The target is the lysozyme inhibitor LprI-like N-terminal domain-containing protein.

Target sequence: MLKFCFKLIVLSSLFCSTWLYAQTDADQQDEYNQCVDQTIKEMQLESINNMVVHSCSEQAKKIYEEKIVALIDQIRTQSEEYKQPERYQDILKSQRLWKAYVDQECSNAGSYIGSPMYSYCPMQKYAERVKQLEEYVN

Starting minibinder: MDKEKRERLEELQAQLLKIPMKKKPTEKELEKMKELMEEINEVIKDTNYEMYAIETDNGIILVYAKRKEQ

In silico complex, binder last:
């Protein structure tokens, strides 16, 4: 079962248990999962499909992007308050490197795994970045 | 949505998935995306959802979104 699911990370029931583990460990992805459940219910779809993945990934990513912007602004304010401007500049540098990595790696994921990853991969990376940046604010 | 509409919607979504996602789609690919989007919007018109095109770093995608007002 699992080895057949590896190949494409497809929507089929053949990979459900592995995929469901990723979804149930989704405290970092509550916005995405909530959107998926709501969309399937309200549009009366029989199951998740790539259009739902694209839709909810982009919606969640927008939310995470807004949180990232707010966290970086908090880091700027803290650095000014503590007279440590170099710390803010270091975070800005890591943000640029992180964004470049995400763009390239998620392009790889889309081309090697499949088109839903063009949206799903950046959303996951943005959720992870939110958690990283939260470690840097009080 | 009844069974006939759900089956039509799944067929249209499957056709859309055959269009490669890329930063610069061809004119034929853009025309097909527009055609499929219009057909999908006709199928789902009695729901609160519409399909929209949005630009991303990896190209144009079609997404479902709720209408903001009635």

Every structure and outcome here is a computed prediction, not a measurement.

## Round 1: position 64

Once we change tyrosine 64 to threonine, on the second strand, the binder is predicted to bind more weakly. Tyr64 lies against target Met43 and Met51 and makes a backbone hydrogen bond to Ser55. The variant has no reliable pose, perhaps because threonine cannot reach those methionines. The starting design remains our template.

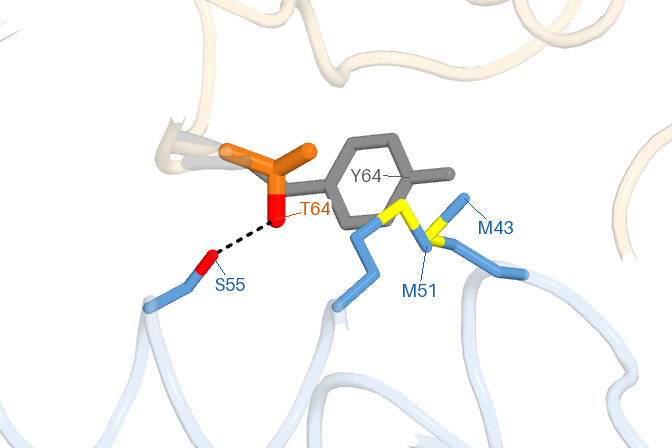
Tyrosine 64 (old, gray) to threonine (new, orange), with target Met43, Met51 and Ser55 in blue. Throughout, dashed lines are the polar contacts of just the one model drawn; the description keeps to bonds found in a majority of the models.

## Round 2: position 61

Our next edit is isoleucine 61 to arginine, on the same strand: predicted binding improves greatly. Isoleucine touches target His54 and Glu58. Arginine gives up His54 but forms a salt bridge with Glu58, a plausible source of the gain, although contacts also shift elsewhere. This becomes the template.

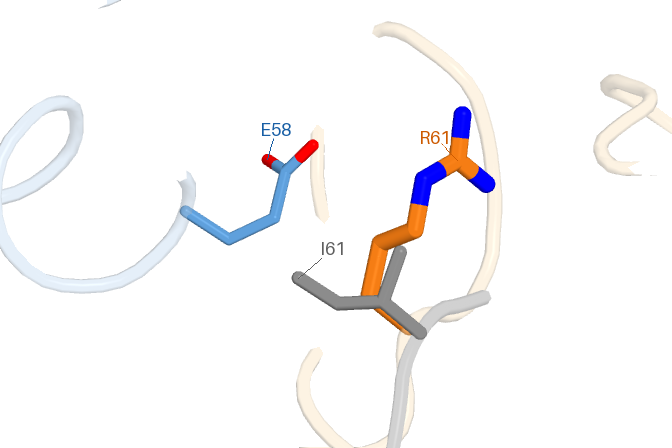
Isoleucine 61 to arginine beside target Glu58, with the old binder laid onto the new pose.

## Round 3: positions 1, 6 and 58

If we change methionine 1 to serine, arginine 6 to threonine and asparagine 58 to glutamine, the binder is expected to bind far worse. Met1 contacts target Gln44, and Arg6, on the first helix, pairs with target Glu46. Losing that charge may matter, but the variant cannot be placed confidently.

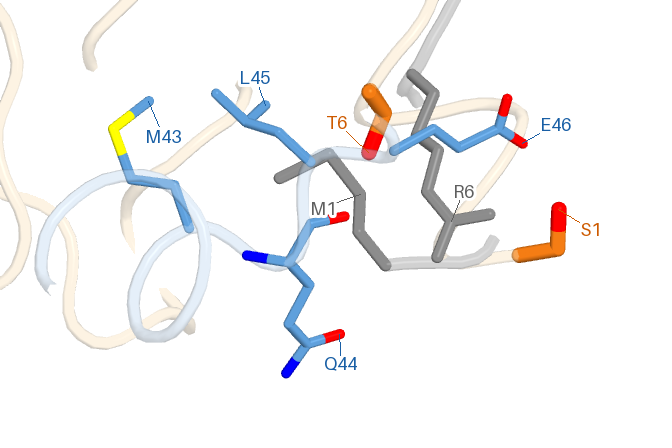
Arginine 6 to threonine and methionine 1 to serine, overlaid on the template's pose, with target Gln44 and Glu46.

## Round 4: positions 6, 13 and 47

In the variant with arginine 6 to histidine, glutamine 13 to tyrosine and threonine 47 to asparagine, the modelled interaction is greatly weakened. No dependable pose emerges. The edits replace both the salt bridge partner of target Glu46 and the hydrogen bond partner of target Asn49, so blame is hard to assign.

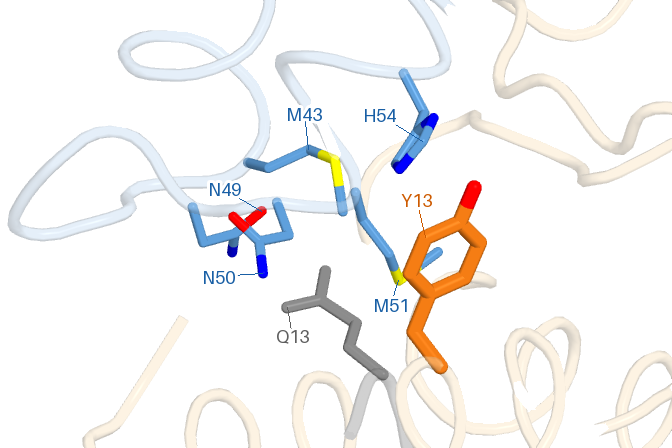
Glutamine 13 to tyrosine, with target Asn49, Asn50 and Met51.

## Round 5: positions 21, 61 and 63

Once we change methionine 21 to isoleucine, arginine 61 to isoleucine and valine 63 to isoleucine, predicted binding is about the same. Loop residue 21 moves from target His54 to Tyr118, which binder Asn58 now touches too. These contacts may offset the lost salt bridge to target Glu58. We keep the template.

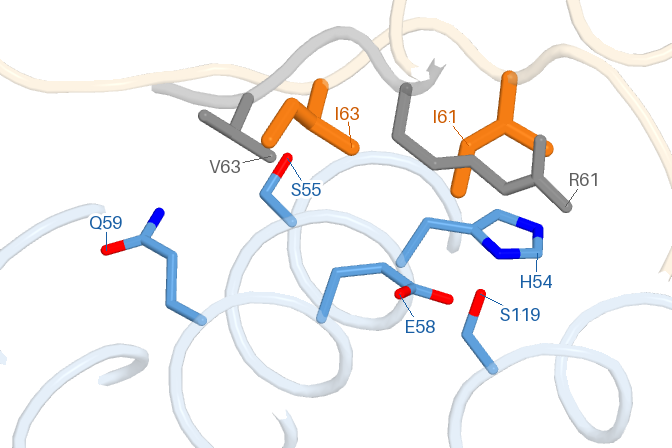
Valine 63 and arginine 61 each to isoleucine, with target Ser55 and Glu58.

## Round 6: positions 21, 47 and 63

Now consider methionine 21 to tyrosine, threonine 47 to arginine and valine 63 to glutamate: computed binding worsens sharply. Val63 rests against target Ser55 and Gln59, and a glutamate there might be repelled by nearby target Glu58. Without a trustworthy pose, that remains a guess.

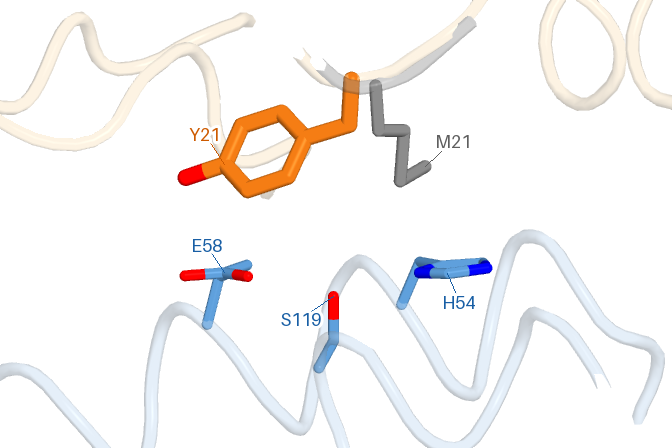
Methionine 21 to tyrosine, overlaid on the template's pose, with target His54, Glu58 and Ser119.

## Round 7: positions 10, 17 and 54

If we change glutamate 10 to glycine, leucine 17 to glutamate and isoleucine 54 to lysine, the binder is predicted to bind better. On the first helix, residue 17 gives up target Met51 and His54 but gains a hydrogen bond to Asn50. On the first strand, Lys54 turns a glancing contact with target Glu58 into a salt bridge. Either polar pairing could help, while residue 10 has no steady contact before or after. All three edits enter the template.

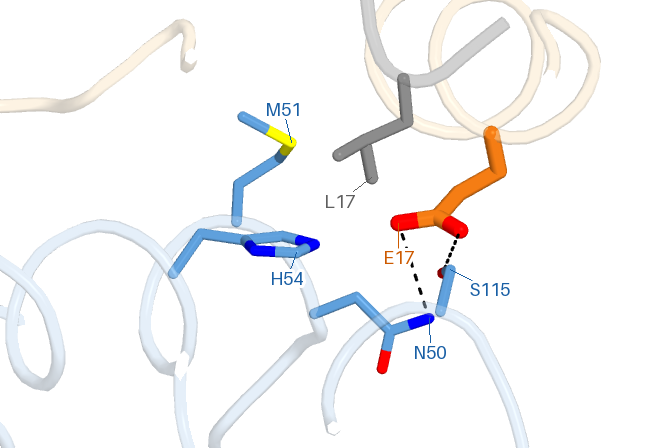
Leucine 17 to glutamate, with target Asn50, Met51 and His54.

## Round 8: positions 52, 58 and 64

With tyrosine 52 to glutamate, asparagine 58 to tyrosine and tyrosine 64 to leucine, the modelled interaction is much weaker. Tyr58 gains a patch around target Tyr118, Leu64 keeps the tyrosine's partners, and residue 52 stays off the interface. Binder Leu16, Arg61 and Val63 lose some packing, but the contacts do not clearly explain so large a drop.

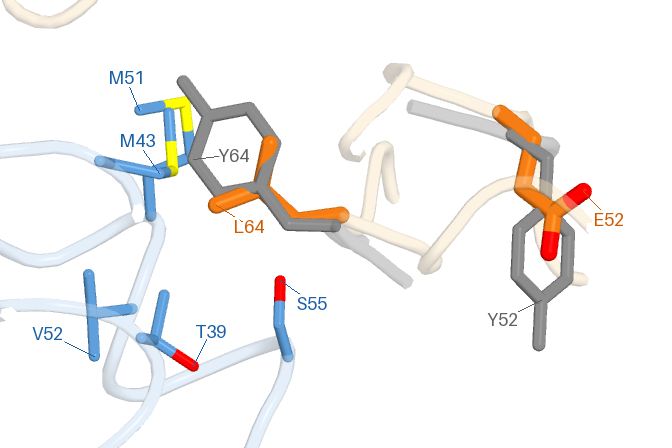
Tyrosine 64 to leucine and tyrosine 52 to glutamate, with target Met43, Met51 and Ser55.

## Round 9: positions 61, 63 and 64

Once we change arginine 61 to isoleucine, valine 63 to isoleucine and tyrosine 64 to leucine, predicted binding weakens. Residue 61 loses its salt bridge to target Glu58 and its hydrogen bond to Ser119, and Leu64 no longer reaches target Met51. Any of these losses could contribute.

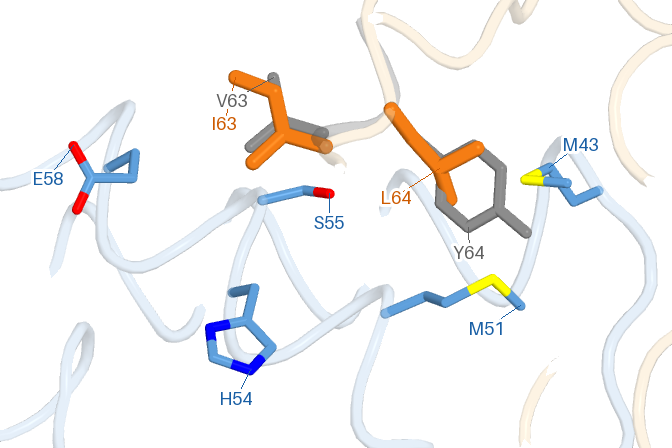
Tyrosine 64 to leucine and valine 63 to isoleucine, with target Met43, Met51, His54 and Ser55.

## Round 10: positions 9, 17 and 62

Next come leucine 9 to isoleucine, glutamate 17 to leucine and leucine 62 to serine: computed binding falls steeply, and the pose becomes uncertain. Leucine's side chain cannot hydrogen bond to target Asn50, and Ser62 removes hydrophobic bulk near target Met51, possibly unsettling the binder's second strand too.

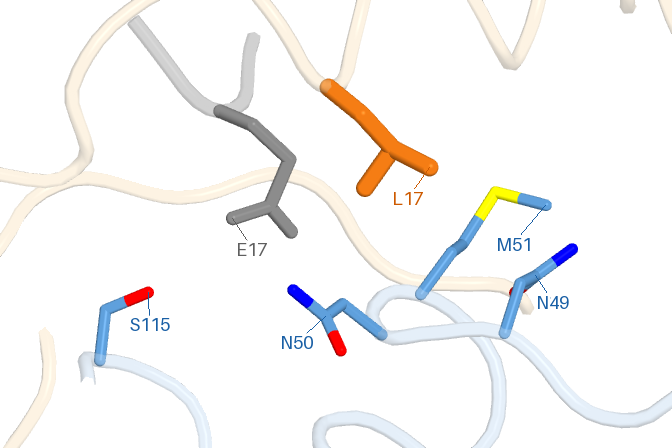
Glutamate 17 to leucine, with target Asn50 and Met51.

## Round 11: position 13

If we change glutamine 13 to methionine, on the first helix, the binder is expected to bind far worse. Methionine keeps the contact with target Met51 and adds Asn49, so the contacts do not explain this result.

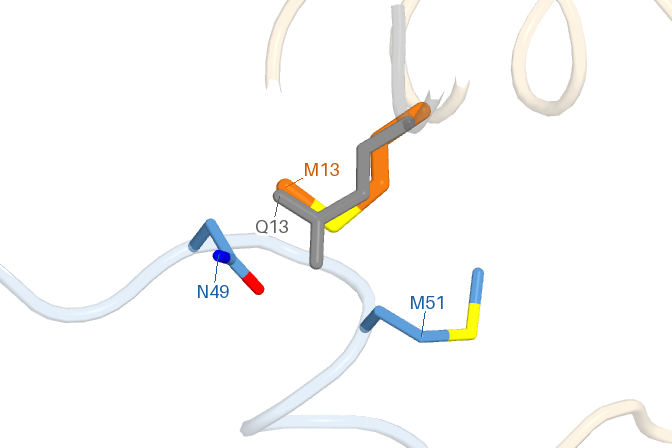
Glutamine 13 to methionine, with target Asn49 and Met51.

## Round 12: positions 51, 58 and 61

In the variant with binder methionine 51 to alanine, asparagine 58 to tyrosine and arginine 61 to isoleucine, the predicted interaction is strengthened. Asn58 only grazes target Asp103, whereas Tyr58 reaches from its loop to target Tyr118 and Ser119 and hydrogen bonds to Glu58. Ile61 lies against target His54 and Glu58, and binder residue 51 stays peripheral. With binder Lys54 already pairing with that glutamate, the arginine may be dispensable. We carry all three edits forward.

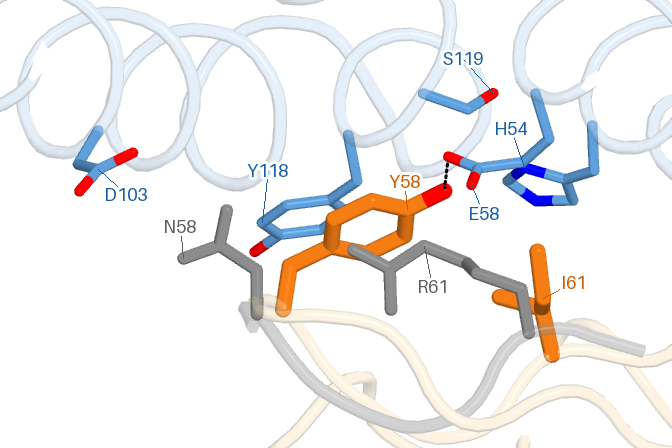
Arginine 61 to isoleucine and asparagine 58 to tyrosine, with target His54, Glu58 and Tyr118.

## Round 13: positions 13, 62 and 63

Once we change glutamine 13 to phenylalanine, leucine 62 to alanine and valine 63 to isoleucine, modelled binding becomes far weaker. Phe13 loses the hydrogen bond that Gln13 now makes to target Asn49. Residues 62 and 63 keep their partners, though alanine presumably covers target Met51 less well.

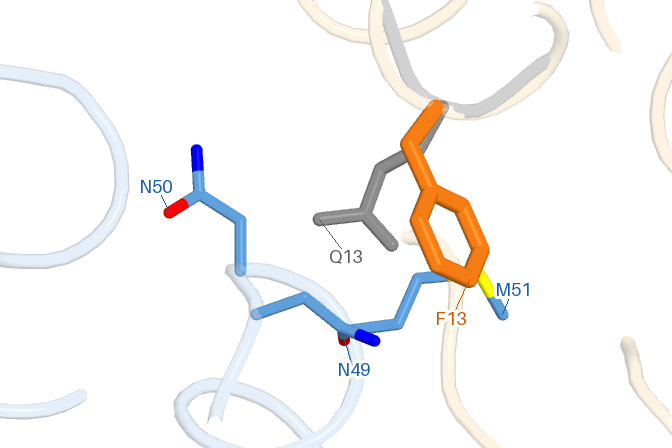
Glutamine 13 to phenylalanine, with target Asn49, Asn50 and Met51.

## Round 14: position 13

Here is glutamine 13 to methionine again, on the newer template: predicted binding holds. The hydrogen bond from residue 13 to target Asn49 goes, but binder Tyr64 supplies one, and Met13 reaches target Met51. The contrast with round 11 suggests that context matters here. The template keeps Gln13.

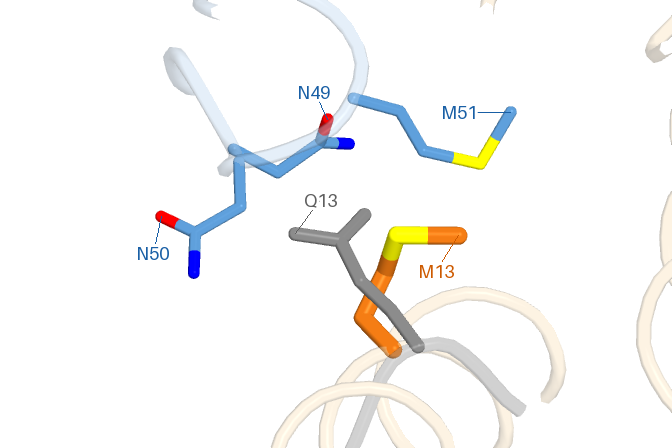
Glutamine 13 to methionine, with target Asn49, Asn50 and Met51.

## Round 15: positions 54, 62 and 64

If we change lysine 54 to histidine, leucine 62 to glycine and tyrosine 64 to leucine, the binder is predicted to bind worse. The salt bridge to target Glu58 becomes a hydrogen bond, Gly62 only brushes target Met51, and Leu64 misses target Val52. Each could cost something.

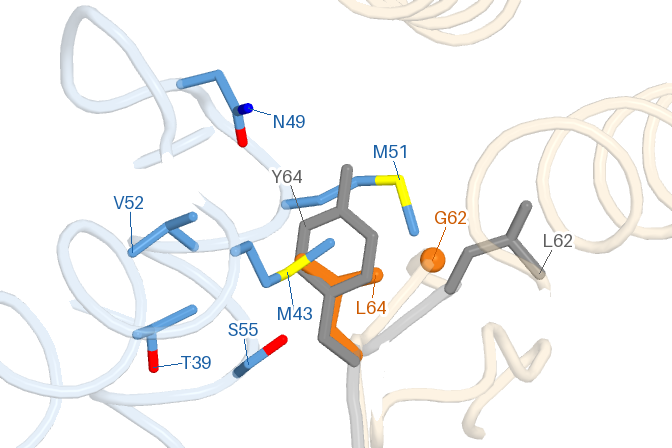
Tyrosine 64 to leucine and leucine 62 to glycine, with target Met43, Met51 and Val52.

## Round 16: positions 9, 49 and 51

With leucine 9 to alanine, tyrosine 49 to valine and alanine 51 to serine, the computed interaction is greatly weakened, leaving no convincing pose. Tyr49, on the first strand, spans target Thr39, Glu42 and Met43 and hydrogen bonds to Glu42. Valine lacks both the reach and the hydroxyl, making it a likely but unproven cause.

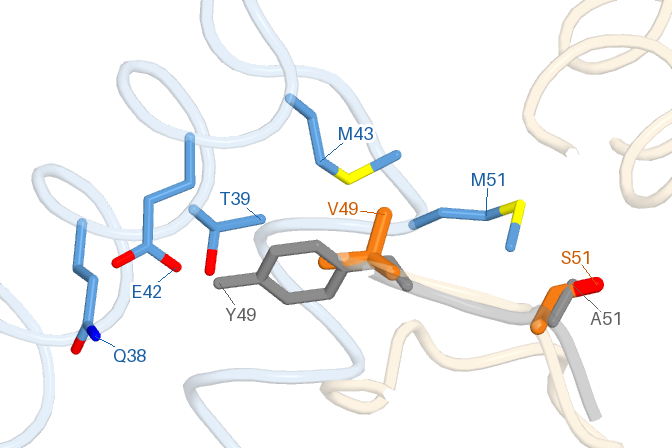
Tyrosine 49 to valine and alanine 51 to serine, overlaid on the template's pose, with target Thr39, Glu42 and Met43.

## Round 17: positions 58, 62 and 66

Once we change tyrosine 58 to tryptophan, leucine 62 to methionine and lysine 66 to tryptophan, predicted binding becomes far weaker. Trp66 cannot reproduce the lysine's salt bridge to target Glu42, and two bulky rings may crowd the interface, though the pose is too uncertain to tell.

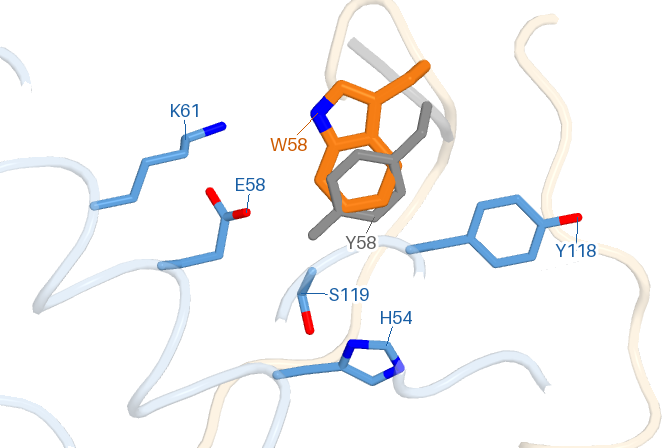
Tyrosine 58 to tryptophan, overlaid on the template's pose, with target Glu58, Tyr118 and Ser119.

## Round 18: positions 56, 62 and 63

Now take threonine 56 to asparagine, leucine 62 to isoleucine and valine 63 to serine: modelled binding worsens. Asn56, on the first strand, gains hydrogen bonds to target Glu58 and the Tyr118 backbone. Ile62 still touches target Met51, but Ser63 loses target His54. Poorer packing may outweigh the added bonds.

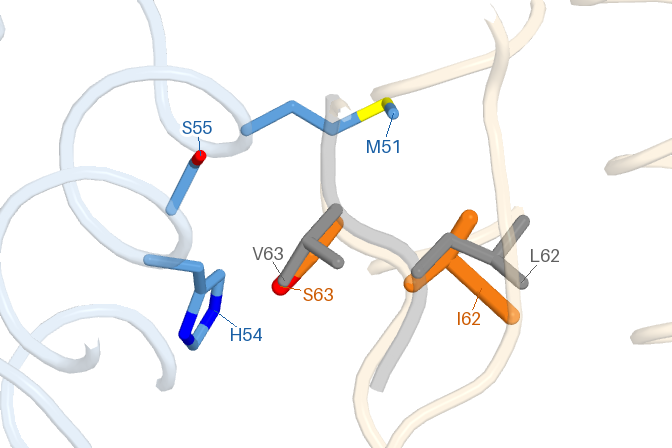
Valine 63 to serine and leucine 62 to isoleucine, with target Met51, His54 and Ser55.

## Round 19: position 58

If we change tyrosine 58 to serine, the binder is expected to bind about equally well. Serine gives up target Glu58 and Ser119 but still touches Tyr118 and hydrogen bonds to its backbone, suggesting that the binder needs no ring here. The template stays.

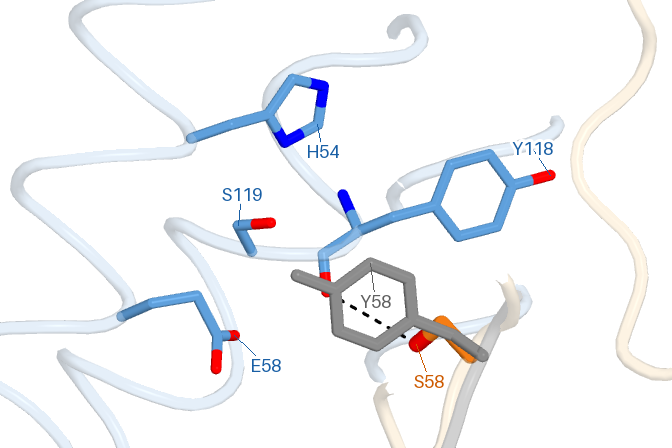
Tyrosine 58 to serine, with target Glu58, Tyr118 and Ser119.

## What the predictions favor

The best design comes from round 12 and is predicted to bind far better than the start, with a confidently modelled interface. It carries Gly10, Glu17, Ala51, Lys54 and Tyr58, with position 61 back at isoleucine.

Final sequence: MDKEKRERLGELQAQLEKIPMKKKPTEKELEKMKELMEEINEVIKDTNYEAYAKETDYGIILVYAKRKEQ

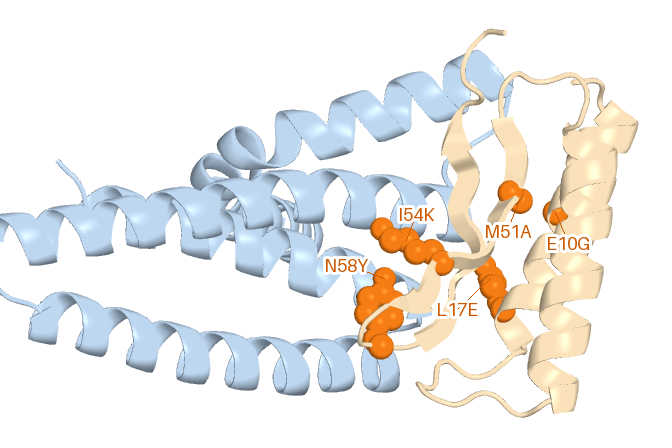
The final complex, with the target pale blue, the binder pale orange and side chains that differ from the start as orange spheres.

The predictions favor hydrophobic cover for target Met43 and Met51, supplied by binder Leu16, Ile44, Tyr49, Leu62 and Tyr64, with Val63 against target His54 and Ser55. Around that patch they favor complementary charges: binder Arg6 for target Glu46, Lys66 for target Glu42, Asp57 for target Lys99, and a positive side chain at 54 or 61 for target Glu58. Binder Gln13 and Glu17 offer hydrogen bonds to target Asn49 and Asn50, and either tyrosine or serine at binder position 58 suits target Tyr118.

They disfavor threonine at binder position 64, and hydrophobic replacements at 13 are neutral at best. On the less certain evidence of combined edits, they also argue against shrinking Tyr49, putting leucine at 64, replacing Leu62, making position 63 polar, or removing the charges at 6 and 66.